The target was a bacterial hemerythrin family protein.

Target sequence: MSDIFKWNDEYLIGIDEIDEQHKRLFSIAATFEQAKTDSQSIKALMEVFRYTREHFTLEEEFMKKVNYPGYYEHEQEHETFIDELNDLVADFDNSLEERDKLIALLAHWVVDHICNSDHLISSFVDTKT

Starting nanobody, numbered sequentially along the chain: QVQLVESGGGLVQAGGSLRLSCAASGRTFKNYILGWFRQAPGKERDIVAAISHTGILKYYADSVKGRFTISRDNAKNTVYLQMNSLKPEDTAVYYCNANGLLRRGSSRKGSWGQGTQVTVSS

All structures and binding effects described here were computed, and none was measured.

S111→K was predicted to bind worse than the starting design, which remained the reference. In CDR3 of the binder, S111 had rested against target R53, and with lysine there the complex could not be modelled reliably. A longer, positively charged side chain was probably a poor neighbour for that arginine.

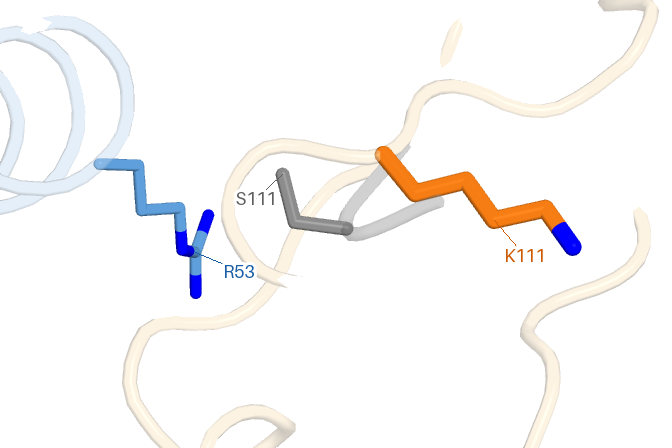
S111→K near target R53, with the old side chain in gray, the new one in orange and the target in blue. Throughout, dashed lines are the polar contacts of just the one model drawn; only those that persist from model to model count as bonds in the text.

K58→W + N99→Y + L102→K + G105→R was disfavored by the calculation and gave no dependable pose. In CDR3, N99 had contacted target F49 and V89 and hydrogen-bonded to N86, while L102 had packed against target I82. K58 in CDR2 had only grazed target S39, and G105 had no consistent partner. Crowding by tyrosine or the loss of leucine's hydrophobic contact may have contributed, but the effects could not be separated.

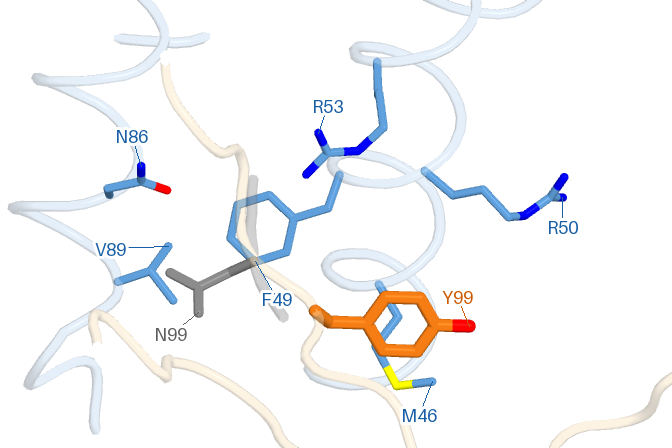
N99→Y with target M46, F49, R50, R53, N86 and V89.

N99→Q + G100→S was computed to be roughly neutral and was not retained. The longer glutamine lost the hydrogen bond to target N86 and only brushed M46, F49 and R53, and binder I33 lost its contact with target V89. Serine, replacing a glycine that had lightly touched target N86, packed against F49. This gain may have offset the losses.

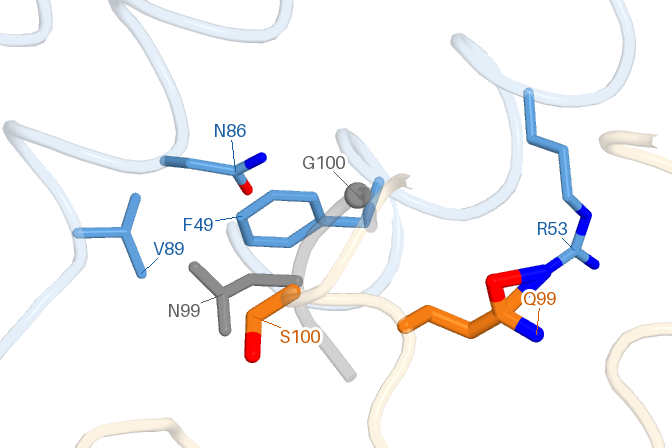
N99→Q + G100→S with target F49, R53, N86 and V89.

A50→S + Y59→F + N99→L + L102→K was computed to be unfavorable, and its placement on the target was uncertain. In CDR2, A50 had lain at the edge of target I42 and M46, and Y59 against target K43. The variant put a hydroxyl near hydrophobic residues, removed the hydroxyl of Y59 and the hydrogen-bonding amide of N99, and exchanged L102 for a charged residue. No single cause could be identified.

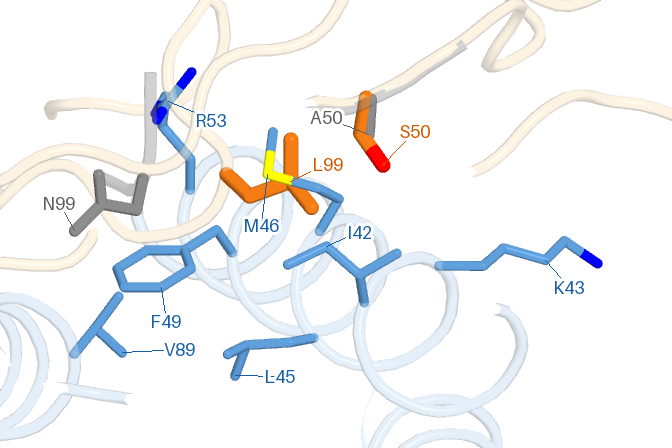
A50→S and N99→L laid onto the reference pose, with target residues including I42, M46, F49 and V89.

With I33→F + A50→Q + Y59→V + N97→R, predicted binding was worse and no reliable complex emerged. I33 in CDR1 had packed into a hydrophobic patch of target I42, L45, M46 and V89, and N97 in CDR3 had been marginally in contact with target M46 and R53. Larger residues at binder positions 33, 50 and 97 may have overfilled the space around that patch, while valine offered less reach toward target K43 than Y59 had.

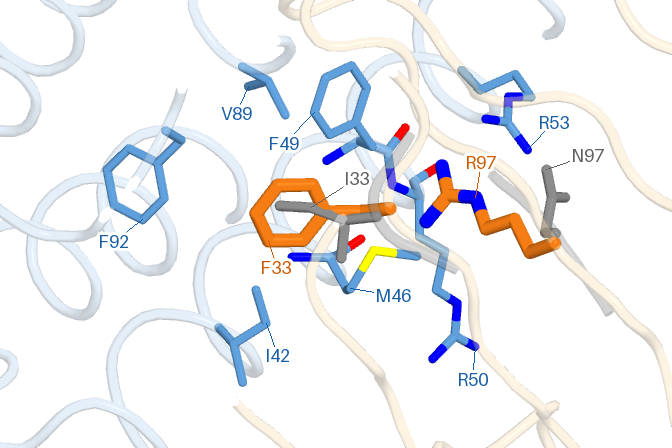
I33→F and N97→R laid onto the reference pose, with target residues including I42, M46, F49 and R53.

Y59→Q alone was predicted to bind worse, again without a trustworthy pose. The tyrosine had packed against target K43, and an aromatic ring offers a broad, flat surface for the aliphatic part of a lysine. A flexible, polar glutamine presumably could not supply the same support.

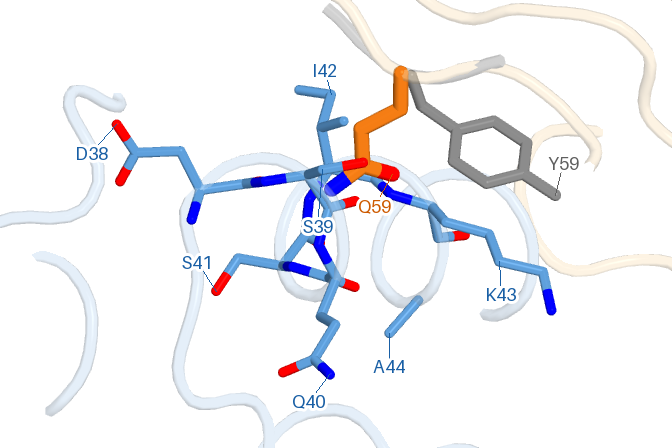
Y59→Q laid onto the reference pose, with target residues D38 through A44.

K58→T + L101→V + L102→S left predicted binding essentially unchanged, and the reference stayed the same. Threonine grazed target S39 as lysine had, and valine made slight contact with target R53 where L101 had had no regular partner. Serine gave up the packing of L102 on target I82 and merely approached E79, which suggested that this leucine was dispensable.

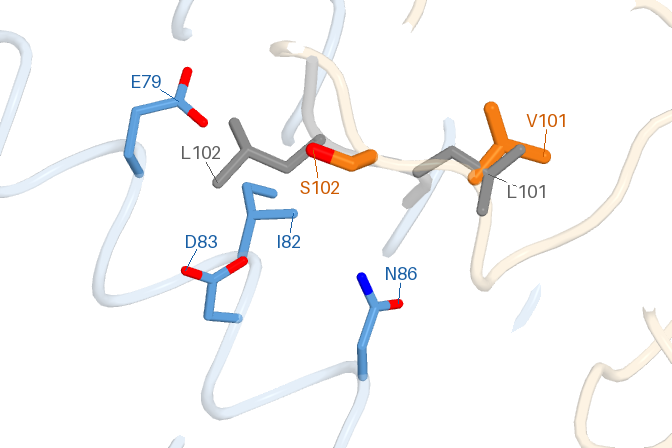
L101→V and L102→S with target E79, I82, D83 and N86.

G100→L + L102→E + R103→F was strongly favored by the calculation and became the reference. L100 packed against target N86, which glycine had only brushed, and its backbone hydrogen-bonded to target R53. Neighbouring L101 also settled against R53. E102 had no persistent contact, F103 only skimmed target I82 where R103 had been unengaged, and binder I33 lost target V89. The gain may have come from a reseating of CDR3 against R53, although it could not be assigned to one substitution.

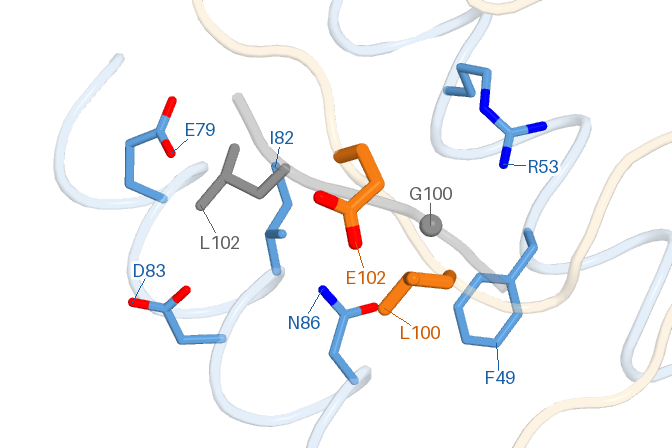
G100→L and L102→E with target F49, R53, E79, I82, D83 and N86.

F103→R, a return to the original residue, was computed to be favorable and was carried forward. Whereas phenylalanine had scarcely reached target I82, arginine now packed against target E79 and D83 and formed salt bridges with them. The backbone of binder R104 gained a hydrogen bond to E79, while that of A98 lost one to target R53. A long cationic side chain suited this acidic patch, which R103 had not engaged in the starting design. The previous gain therefore appeared to lie with the substitutions at positions 100 and 102.

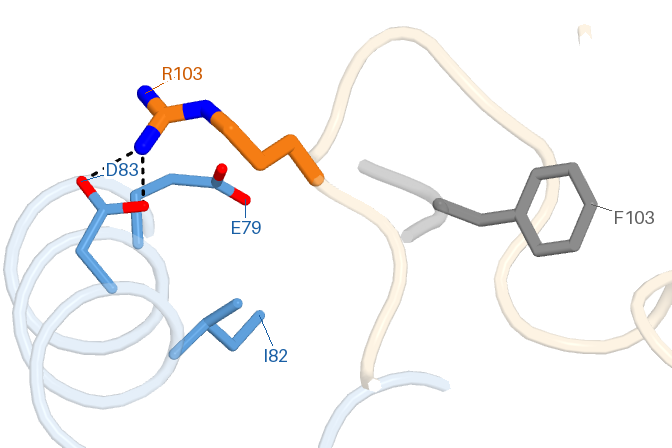
F103→R with target E79, I82 and D83.

N31→R + N99→Q + S111→Y was predicted to bind much worse, and the model offered no credible pose. In the reference, N31 in CDR1 had hydrogen-bonded to target D91 through both side chain and backbone, N99 had packed on target F49, and S111 had hydrogen-bonded to target R53. Each small polar residue was replaced by a larger one. Because Q99 had been tolerated in an earlier variant, positions 31 and 111 were the likelier sources of the penalty, though the loop's context had changed since then.

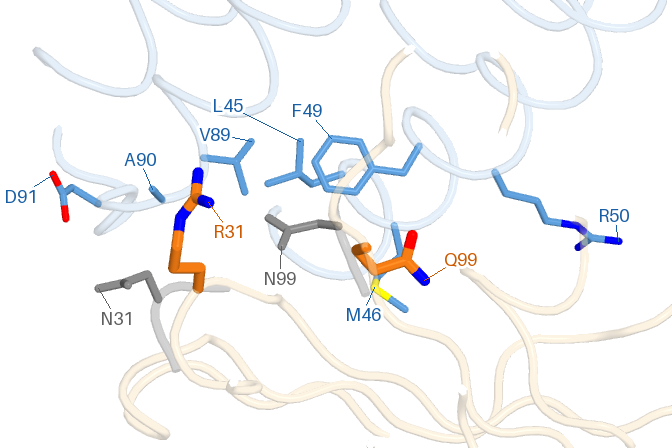
N31→R and N99→Q with target residues including M46, F49, V89 and D91.

T54→N + L100→G + S107→P + G110→D was predicted to bind better and became the reference, with a shifted pose. Previously idle positions became engaged: N54 in CDR2 hydrogen-bonded to the backbone of target F92, the P107 backbone hydrogen-bonded to target R53, and D110 formed salt bridges with target R50 and R53. G100 lost leucine's packing on target N86 but kept the backbone bond to R53, so that bond did not require leucine. Binder I33, A50 and H53 gained packing on target L45, M46 and F49, respectively, while N31 released target D91. An aspartate facing neighbouring arginines was a plausible contributor, but its effect was not isolated.

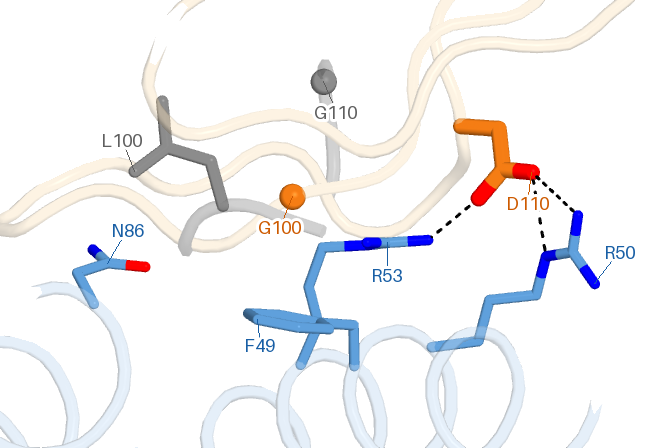
L100→G and G110→D with target F49, R50, R53 and N86.

The calculation favored F29→I + H53→P, which replaced the reference. Position 29 in CDR1 had no lasting target contact with either residue. In CDR2, proline kept histidine's packing on target V89 but lost that on F49. Binder N54 gained a hydrogen bond to the backbone of target A90, and L101 gained packing on target L85. Proline may have held CDR2 in a shape suited to these contacts, although an indirect effect of I29 was also possible.

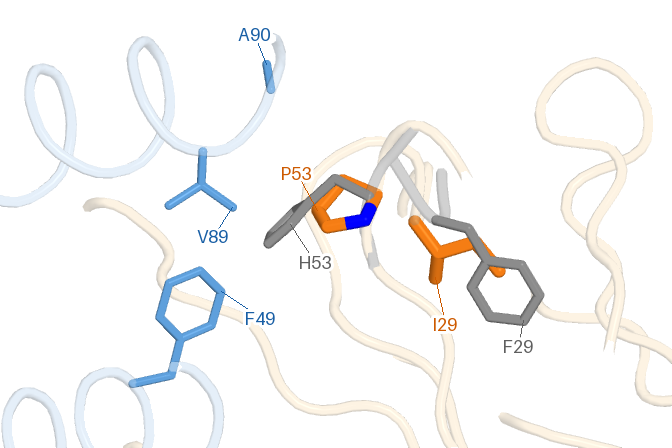
F29→I + H53→P with target F49, V89 and A90.

L57→F was computed to be unfavorable. This CDR2 leucine had nestled among target D38, S41, I42, F92, D93 and N94. Phenylalanine kept the other contacts but lost S41 and I42, and binder N31 and R103 lost their packing on target N86 and E79, respectively. The site apparently accommodated a branched aliphatic side chain better than a larger, flat ring.

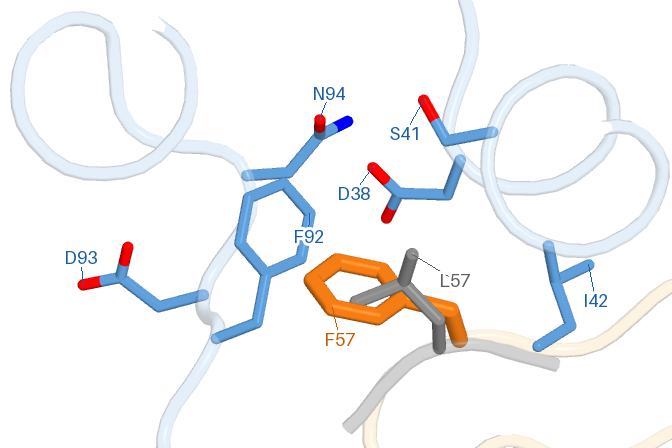
L57→F with target D38, S41, I42, F92, D93 and N94.

N99→D + R108→W was strongly disfavored by the calculation, and the pose moved. N99 had packed on target F49 and hydrogen-bonded to R53 and the M46 backbone, whereas R108 had only fleetingly touched target R53 and T57. Neither replacement held a contact. Binder N31, I33 and L101 also lost packing on target N86, L45 and T52, respectively, although R103 gained I82. Aspartate cannot donate a side-chain hydrogen bond to a backbone carbonyl, and its charge may have been costly beside F49, but a role for the tryptophan could not be excluded.

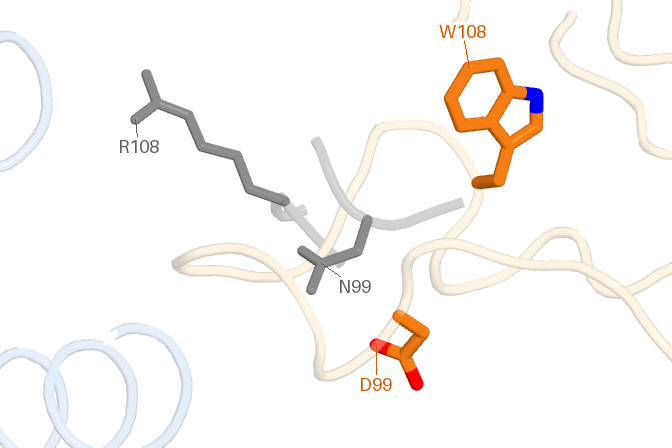
N99→D + R108→W, with the reference binder laid onto the variant's pose and no target residues drawn.

For N31→Q + L57→F + E102→I + R103→Y, predicted binding was far worse. Tyrosine forfeited the salt bridges of R103 to target E79 and D83, and I102 lost even the slight contact of E102 with target I82. Q31 loosened the packing on target N86, F57 lost target S41, I42 and D93, and binder N54 lost its bond to the F92 backbone. New packing of binder I33 on target V89 and framework F37 on target M46 did not compensate. The penalty was consistent with the earlier single substitutions at positions 57 and 103.

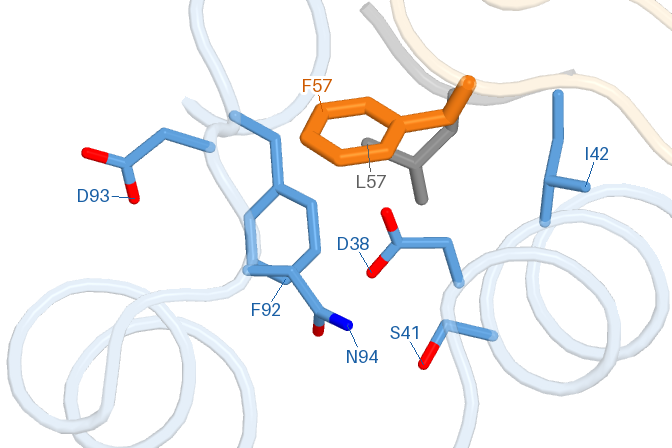
L57→F with target D38, S41, I42, F92, D93 and N94.

S52→T + Y59→D + L101→I + D110→N was predicted to bind worse. T52 in CDR2 firmed up the weak contact of serine with target I42, but binder I33 lost that same partner. D59 traded packing on target K43 for a hydrogen bond to S39, and I101 kept leucine's contacts except target L85. N110 still hydrogen-bonded to target R53 but lacked the salt bridges to R50 and R53. Minor packing was gained and lost elsewhere, and the missing charge and aromatic ring were plausible causes of the decline.

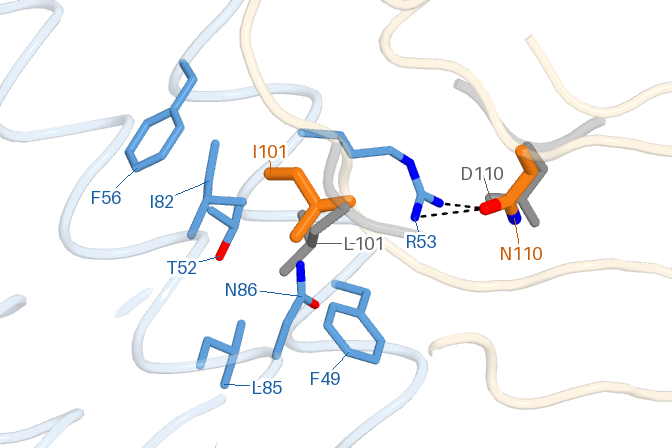
L101→I and D110→N with target residues including F49, R53, I82, L85 and N86.

N31→P + L101→S + D110→Q was computed to be highly unfavorable. L101 had packed among target F49, T52, R53, I82 and L85, with a backbone hydrogen bond to N86, and the small, polar serine kept none of this. Q110 lost the salt bridges to target R50 and R53, P31 sat only loosely near target N86, V89 and A90, and binder N54 lost its bonds to the target backbone. The few new contacts, including a bond from the E102 backbone to target R53, apparently could not replace both a hydrophobic and a charged anchor.

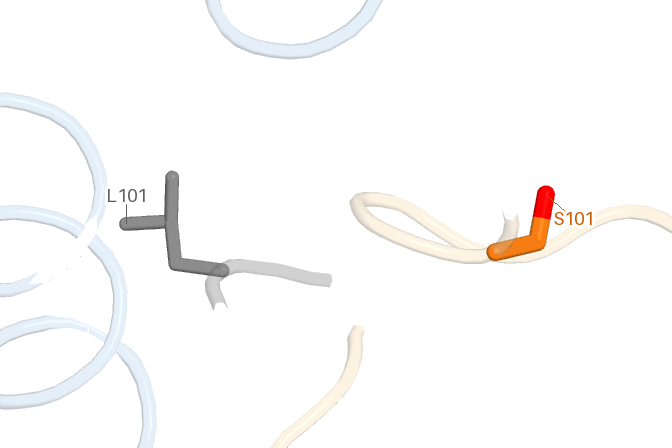
L101→S, with the reference binder laid onto the variant's pose and no target residues drawn.

G100→F was disfavored by the calculation. Phenylalanine kept the backbone hydrogen bond to target R53 and added packing on N86, but binder N31 lost N86, I33 lost target L45, and N54 lost its bond to the A90 backbone. Binder I33, F37 and P53 gained packing on target V89, M46 and A90, respectively. Since leucine had been accommodated here in an earlier pose, the penalty probably reflected this ring's fit in the later pose more than a strict need for glycine.

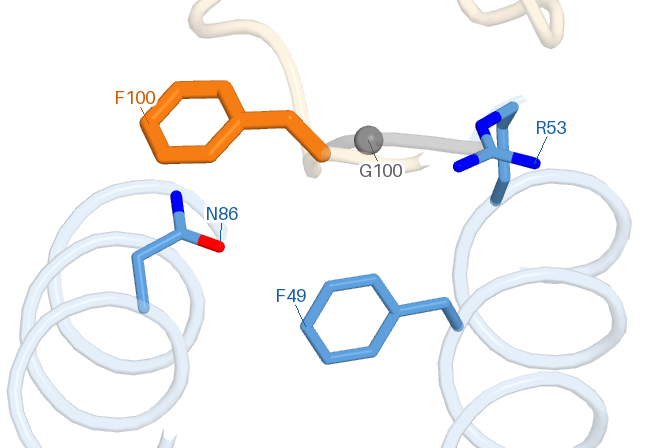
G100→F with target F49, R53 and N86.

The best design overall was the reference established by F29→I + H53→P. It differed from the start by F29→I + H53→P + T54→N + L102→E + S107→P + G110→D, had a confidently modelled interface, and was predicted to bind far better.

Final sequence: QVQLVESGGGLVQAGGSLRLSCAASGRTIKNYILGWFRQAPGKERDIVAAISPNGILKYYADSVKGRFTISRDNAKNTVYLQMNSLKPEDTAVYYCNANGLERRGSPRKDSWGQGTQVTVSS

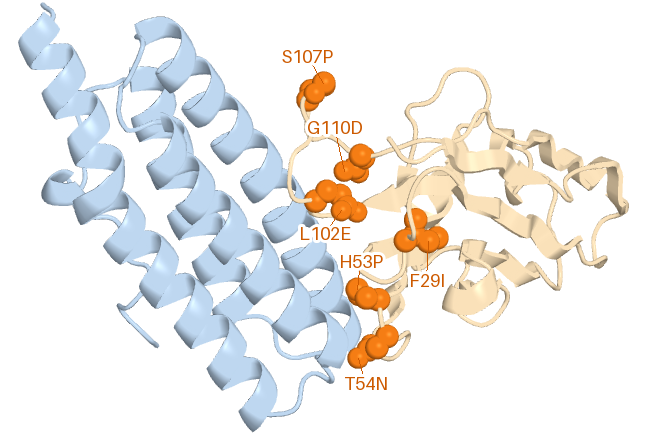
The final complex, with the target in pale blue, the binder in pale orange and the side chains that differ from the start as orange spheres.

Taken together, the predictions favored a hydrophobic centre flanked by complementary charges. Aliphatic side chains carried the packing: binder I33 against target I42, L45, M46 and F49, L101 among target F49, I82 and L85, and L57 between target I42 and the F92–N94 loop. At the edges, binder R103 paired with target E79 and D83, and D110 with target R50 and R53. The preferred design also had an aromatic Y59 against target K43, a compact P53 on target V89, and neutral amides at binder positions 54 and 99 that hydrogen-bonded to the target backbone.

Single substitutions argued against lysine at binder position 111, glutamine at 59, and phenylalanine at 57, 100 or 103. With less certainty, because other residues changed at the same time, the predictions also disfavored removing the charge at 110, placing a small polar residue at 101 or an acid at 99, and adding bulk around the hydrophobic patch.